# Designing a minibinder for a Verrucomicrobiota TPR protein

The binder covers a largely helical surface on a TPR repeat-containing protein from Verrucomicrobiota. That surface runs from aromatic and aliphatic side chains near the target's N-terminus, across a more polar stretch, to aspartate-bearing loops around a tryptophan. All structures and effects on binding described here come from a prediction model, not from experiments.

Target sequence: MAQRGNYDFEIGFFEDLHKRMPKDIRTASILAHLYTETGRIDEGLKIDRKLVRLMPEDPVAHYNLACSLALKERLADAVQALRRAVELGYKDYAWMRKDPDLRWLQEDPKFIEFLQELGIG

Starting design, 80 residues: MYERRKDGAKLYLETLIVFIEEALESVKSESDREELSEILDSLKEVLKDIINDPSSVNDDDIKFVYRESIKILFKVILEN

Predicted starting complex, target first:
């Protein structure tokens, strides 16, 4: 418990900063990271959606949105976000196959079909 | 942007460095300036270690620089 899951002080600080600077990418990125690390997945997902709105052409923003969607077991939505990330230039397919945040996708038929379309198998 | 599970510590450290550097530009107190400068040096050293040899950096060192960075940033940024 006191390990990586105890970030209450840090979360409070970045929540205050995010209120003051709601469009600051750096603050939002850290806050989403901290929410996800501490199991607050719905809150992380909300920020990841905002990050995509702020940076609609950043492939990694879409990748992280897919991670939050997959953690919520919204698998079809997650594959859609991964497709968008790849369309925008995301290339680390090896990581995509082993990222623990995408573990629920690895046996999903739509994800497997998506990988086949990319020539990855 | 970084993949969250892949480079989360690097993202966090780089962001704290930027916030500390911005605080240094506006800080009035000499003691706060000294504290910010010391923490900046520590953040840069930990970031260098993570980039060059991530296995050499333990979680306690990372947590310490995070906590100390946020304490001074809270004082300087949020306590006008």
């Amino acid at each position: 418990m006191a390990q990586r899951g105890n970030y209450d002080f840090e979360i409070g600080f970045f929540e205050d900063l995010h209120k003051r600077m709601p469009k600051d990418i750096r603050t939002a990125s850290i806050l989403a990271h901290l929410y996800t690390e501490t199991g607050r997945i719905d809150e992380g997902l909300k920020i990841d959606r905002k990050l995509v709105r702020l940076m609609p052409e950043d492939p990694v923003a879409h990748y992280n949105l897919a991670c939050s969607l997959a953690l919520k077991e919204r698998l079809a939505d997650a594959v859609q976000a991964l497709r968008r990330a790849v369309e925008l230039g995301y290339k680390d397919y090896a990581w995509m196959r082993k990222d623990p945040d995408l573990r629920w996708l690895q046996e999903d038929p739509k994800f497997i079909e998506f990988l086949q379309e990319l020539g990855i198998g | 942007m970084y993949e969250r599970r892949k480079d989360g510590a690097k993202l966090y450290l780089e962001t704290l460095i930027v916030f500390i550097e911005e605080a240094l530009e506006s800080v009035k107190s000499e003691s706060d300036r000294e504290e910010l400068s010391e923490i900046l040096d520590s953040l840069k050293e930990v970031l260098k270690d993570i980039i060059n040899d991530p296995s050499s950096v333990n979680d306690d060192d990372i947590k310490f620089v995070y906590r100390e960075s946020i304490k001074i940033l809270f004082k300087v940024i949020l306590e006008n």

The binder initially meets the target through its N-terminal loop, helix 1 and helix 3. Each variant is built on the best design so far and compared with it.

## M1V + I70Y

With M1V in the N-terminal loop and I70Y in helix 3, predicted affinity falls sharply. M1 originally rests against target M55, D58 and V60, and I70 against target F9, E10 and F13. The model cannot place the variant reliably, so neither the shorter valine nor the bulkier tyrosine can be singled out. The starting design stays.

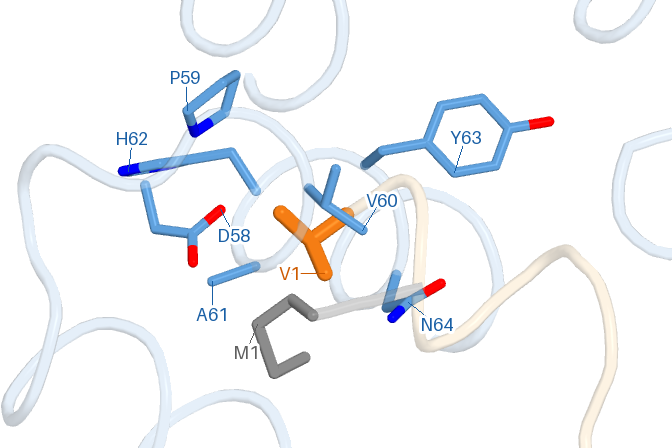
M1V overlaid on the earlier pose near target D58 and V60, with the old side chain gray, the new one orange and target residues blue. In every panel, a dashed line is a polar contact in that particular model; some don't hold up in repeat predictions, and the text doesn't count them.

## G8F

G8F, in helix 1, outperforms the starting design in silico. Glycine only grazes target H33, whereas phenylalanine lies against both I30 and H33, probably filling space left empty before. Binder R4 also gains a hydrogen bond to target S68, although binder E22 loses its salt bridge to target R26. G8F is carried forward.

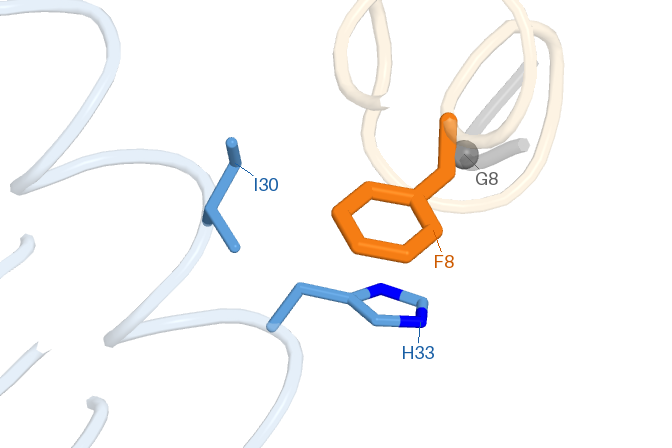
G8F beside target I30 and H33.

## T15W

T15W, further along helix 1, lowers predicted affinity. Threonine touches target R26 and I30, and tryptophan extends that footprint to F13, F14 and L17. However, binder F19 leaves target L17 and M21 for F13, which suggests that the large ring crowds its neighbour. Threonine is retained.

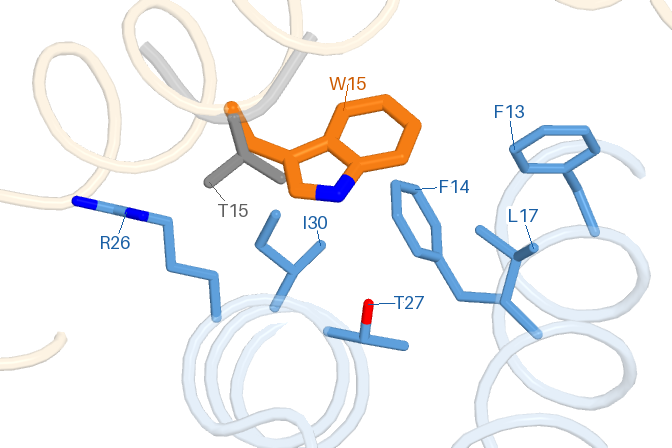
T15W among target F13, F14, L17, R26 and I30.

## F8W + L73R

Pairing F8W in helix 1 with L73R in helix 3 makes the design much less likely to bind, by the model. Tryptophan keeps the contact with target H33 but loses I30. Arginine hardly reaches target F13, where leucine sits snugly. Either loss of nonpolar contact could contribute, and neither replacement is kept.

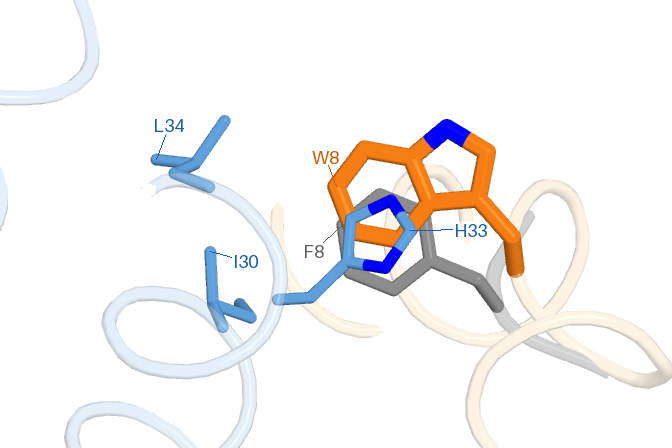
F8W with target I30, H33 and L34.

## E3V + I70V

With E3V in the loop and I70V in helix 3, predicted affinity rises sharply. Glutamate touches target Y63, Y90 and W95 and hydrogen-bonds to Y90, but it also brings a negative charge close to target D92. Valine settles against target V60 and Y63, plausibly trading repulsion for a nonpolar fit. Nearby, binder M1 gains a backbone hydrogen bond with target D58.

V70 meets the same target residues as isoleucine: F9, E10 and F13. The contacts therefore point toward position 3, though no variant isolates it. Both replacements are carried forward.

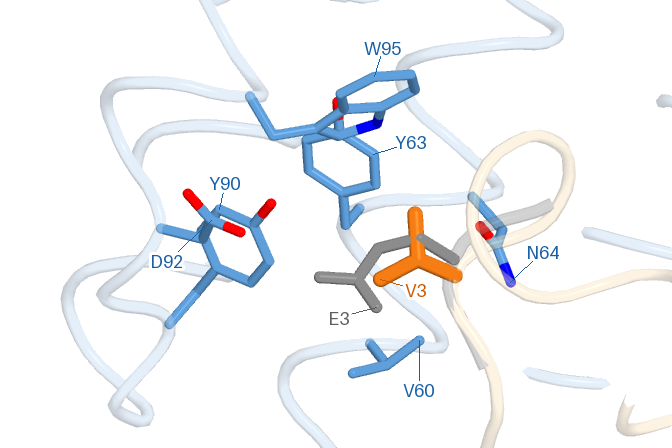
E3V near target V60, Y63, Y90 and D92.

## R4S + R5N

R4S + R5N, at the start of helix 1, underperforms in silico by a wide margin. R4 forms a salt bridge with target D48 and hydrogen bonds with N64 and S68, while R5 pairs with target D101 and lies against W95 and P100. Serine merely brushes W95, asparagine finds no lasting partner, and the binder shifts position. The short, neutral side chains appear unable, together, to anchor this end. Both are discarded.

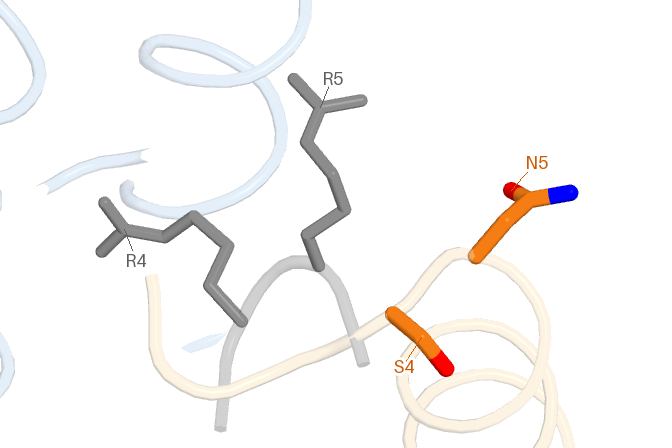
R4S + R5N, with the old binder overlaid on the new pose and no target residue near enough to draw.

## R4Q + V18Q + R67S

For R4Q and V18Q in helix 1 plus R67S in helix 3, predicted affinity is far lower. Q4 gives up the salt bridge to target D48 and moves to V60, Y63 and Y90. S67 forfeits the salt bridge to target E10. Q18 gains a hydrogen bond to target R26, which valine only skims, but this apparently cannot offset the lost charge pairs. The variant is set aside.

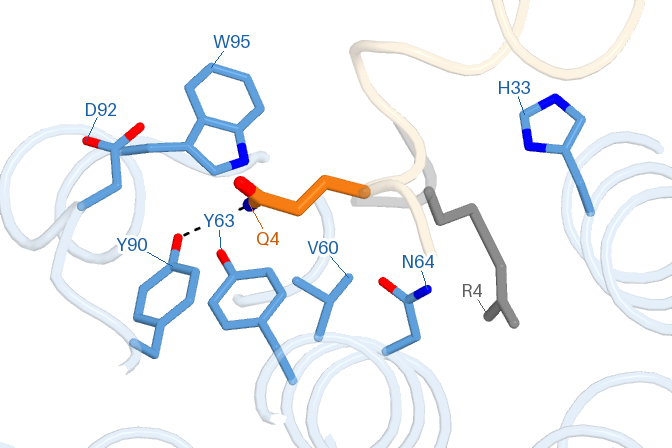
R4Q with target H33, V60, Y63, N64 and Y90.

## R4I + K6R + L73F

Combining R4I and K6R in helix 1 with L73F in helix 3 sends predicted affinity steeply down. No dependable pose emerges, so the new contacts are unknown. Isoleucine cannot reproduce the salt bridge from R4 to target D48, but disturbing K6 at target D92 and W95, or L73 at target F13, may also matter. None of these replacements is kept.

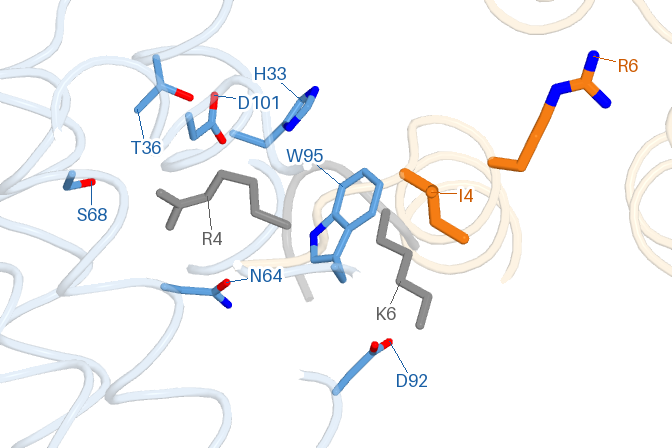
R4I + K6R overlaid on the earlier pose near target H33, N64, D92 and W95.

## F8R + L73M

F8R in helix 1 and L73M in helix 3 leave the design far less likely to bind, by the model. Arginine forms a salt bridge with target E37 in place of the ring's contacts with I30 and H33. Methionine does not maintain leucine's hold on target F13. The new charge pair seems a poor exchange for that packing, and F8 and L73 remain.

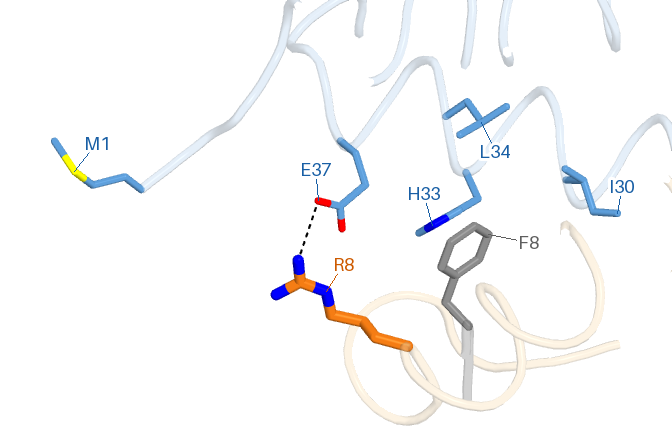
F8R near target I30, H33 and E37.

## R5E + F8V + R67L

With R5E and F8V in helix 1 and R67L in helix 3, the design underperforms heavily in silico. The model settles on no trustworthy arrangement, so any explanation rests on the old contacts. Glutamate could repel target D101, valine may be too short for target I30 and H33, and leucine cannot form a salt bridge with target E10. The best design so far is unchanged.

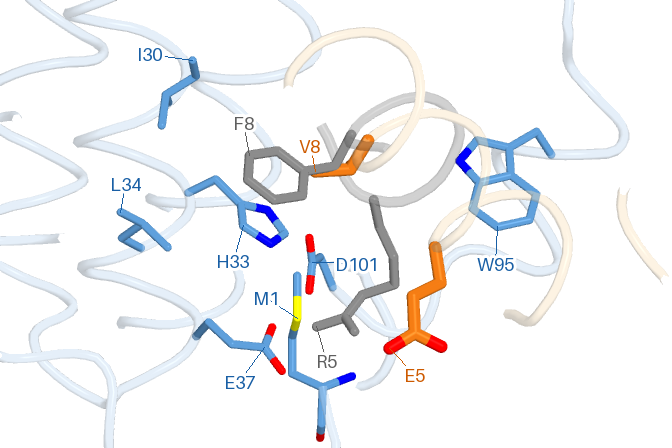
R5E + F8V overlaid on the earlier pose near target I30, H33, W95 and D101.

## F19H + L73E

F19H in helix 1 with L73E in helix 3 gives much lower predicted affinity. F19 leans on target L17 and M21, and L73 on target F13, but neither new side chain stays in contact with the target. Polar groups probably suit this greasy patch poorly, though the share of each replacement is unknown. Both are dropped.

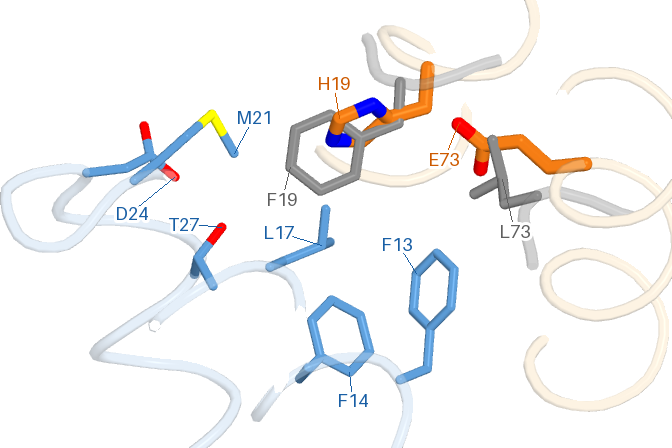
F19H + L73E around target F13, L17 and M21.

## R5S + F74Y + L78F

For R5S in helix 1 with F74Y and L78F in helix 3, predicted affinity is higher. Serine exchanges arginine's salt bridge to target D101 for hydrogen bonds to W95 and D99. Y74 preserves the contacts with target F9 and F13. F78 keeps leucine's contacts with target F13, D16 and R20 and adds L17, while binder I77 now reaches F13.

The new hydrogen bonds, fuller coverage of the nonpolar patch, or both may explain the gain. All three replacements are carried forward.

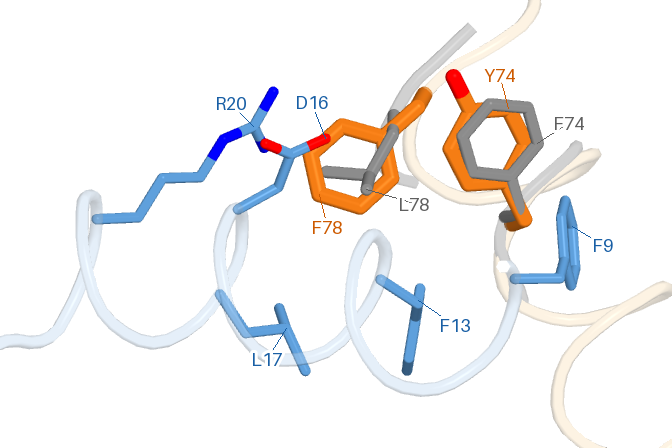
F74Y + L78F beside target F9, F13, D16, L17 and R20.

## Y2P

Y2P, in the loop, underperforms the best design so far in silico. The backbone hydrogen bond with target N64 survives, so the position's own contacts do not explain the result. Binder M1 loses touch with target I25 and D58, hinting that proline's rigid ring alters how the loop lies. Tyrosine stays.

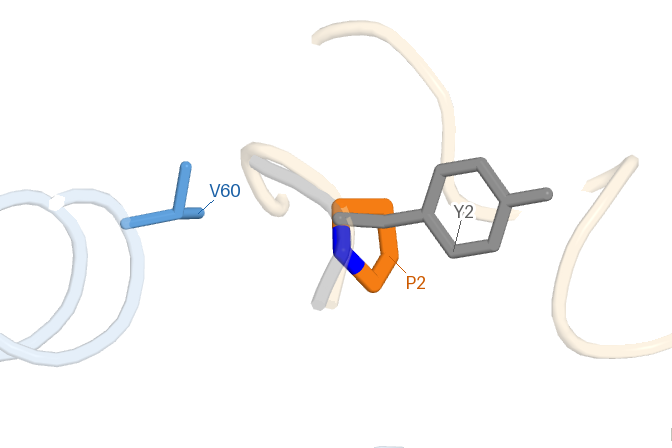
Y2P beside target V60.

## Y2P + D59Q + K71M

When Y2P is joined by D59Q and K71M in helix 3, predicted affinity falls. Position 59 has no persistent target contact in either form, and M71 touches target F9 as lysine does. Binder M1 again loses target I25 and D58, consistent with proline acting as it does alone. The variant is not adopted.

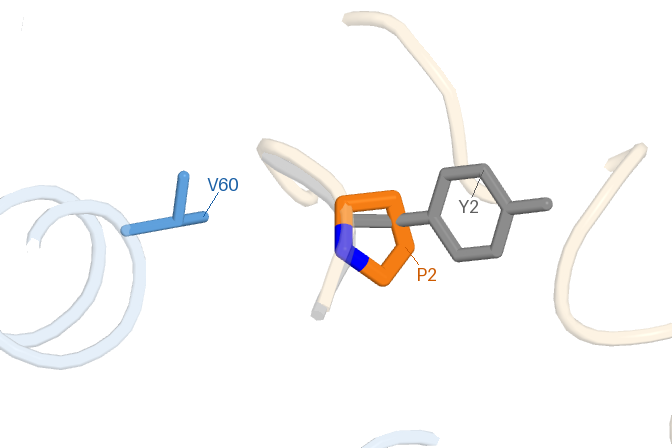
Y2P in the combined variant, next to target V60.

## M1L

M1L, at the tip of the loop, makes the design less likely to bind, by the model. Leucine meets the same target residues as methionine: I25, M55, D58, V60 and A61. Binder L11 loses contact with target R26, but the contacts offer no clear explanation. Methionine, whose longer and more flexible chain may simply fit better, is retained.

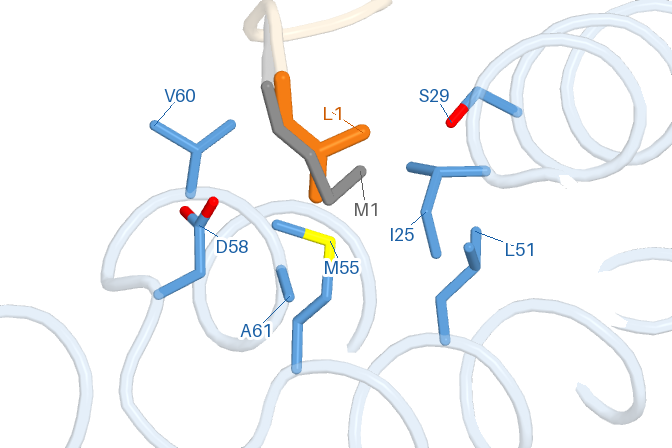
M1L among target I25, M55, D58, V60 and A61.

## M1N

With M1N at the same position, predicted affinity is far lower. Asparagine leaves methionine's largely nonpolar pocket and makes a backbone hydrogen bond with target D101. The binder shifts, separating its V3 from target V60 and Y63 and its R4 from target D48. This suggests that filling the pocket helps hold the neighbouring residues in place. M1N is discarded.

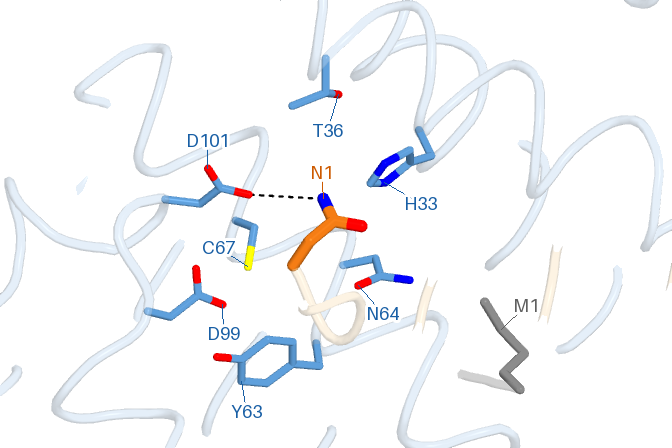
M1N, with the old binder overlaid on the new pose near target Y63, N64, D99 and D101.

## Final design: E3V + R5S + G8F + I70V + F74Y + L78F

The best design overall carries these six replacements. Its predicted affinity is far higher than that of the starting design, and its interface is modelled with confidence.

Final sequence: MYVRSKDFAKLYLETLIVFIEEALESVKSESDREELSEILDSLKEVLKDIINDPSSVNDDDIKFVYRESVKILYKVIFEN

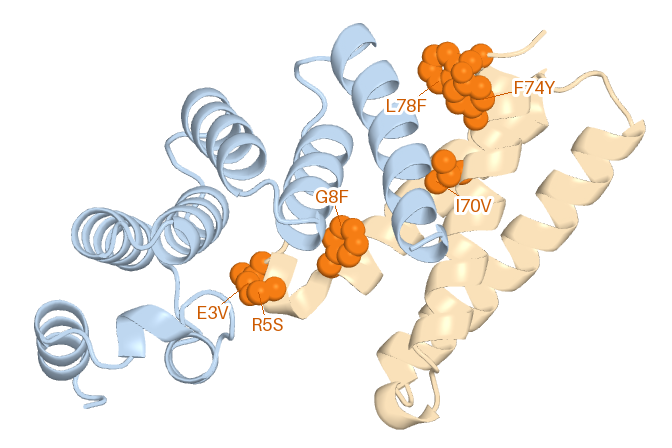
The whole final complex, with the target pale blue, the binder pale orange and side chains that differ from the start as orange spheres.

## What this target wants from a binder

At the binder's N-terminus, the predictions favor methionine at position 1, in the pocket lined by target I25, M55 and V60, and a small nonpolar residue at 3 against target V60 and Y63. They also favor arginine at 4, paired with target D48. The final design adds serine at 5, hydrogen-bonded to target W95 and D99, and keeps lysine at 6 opposite target D92.

Further along helix 1, the favored residues are phenylalanine at 8 against target I30 and H33, compact threonine at 15, and phenylalanine at 19 against target L17. On helix 3, the predictions favor nonpolar and aromatic coverage of target F13 and its neighbours, supplied by V70, L73, Y74, I77 and F78, with R67 near target E10.

Single replacements argue against leucine or asparagine at 1, proline at 2 and tryptophan at 15. Evidence from combined replacements is less certain, but it discourages an acidic residue near target D92, polar groups facing the patch around target F13, and replacing binder R4, F8, R67 or L73.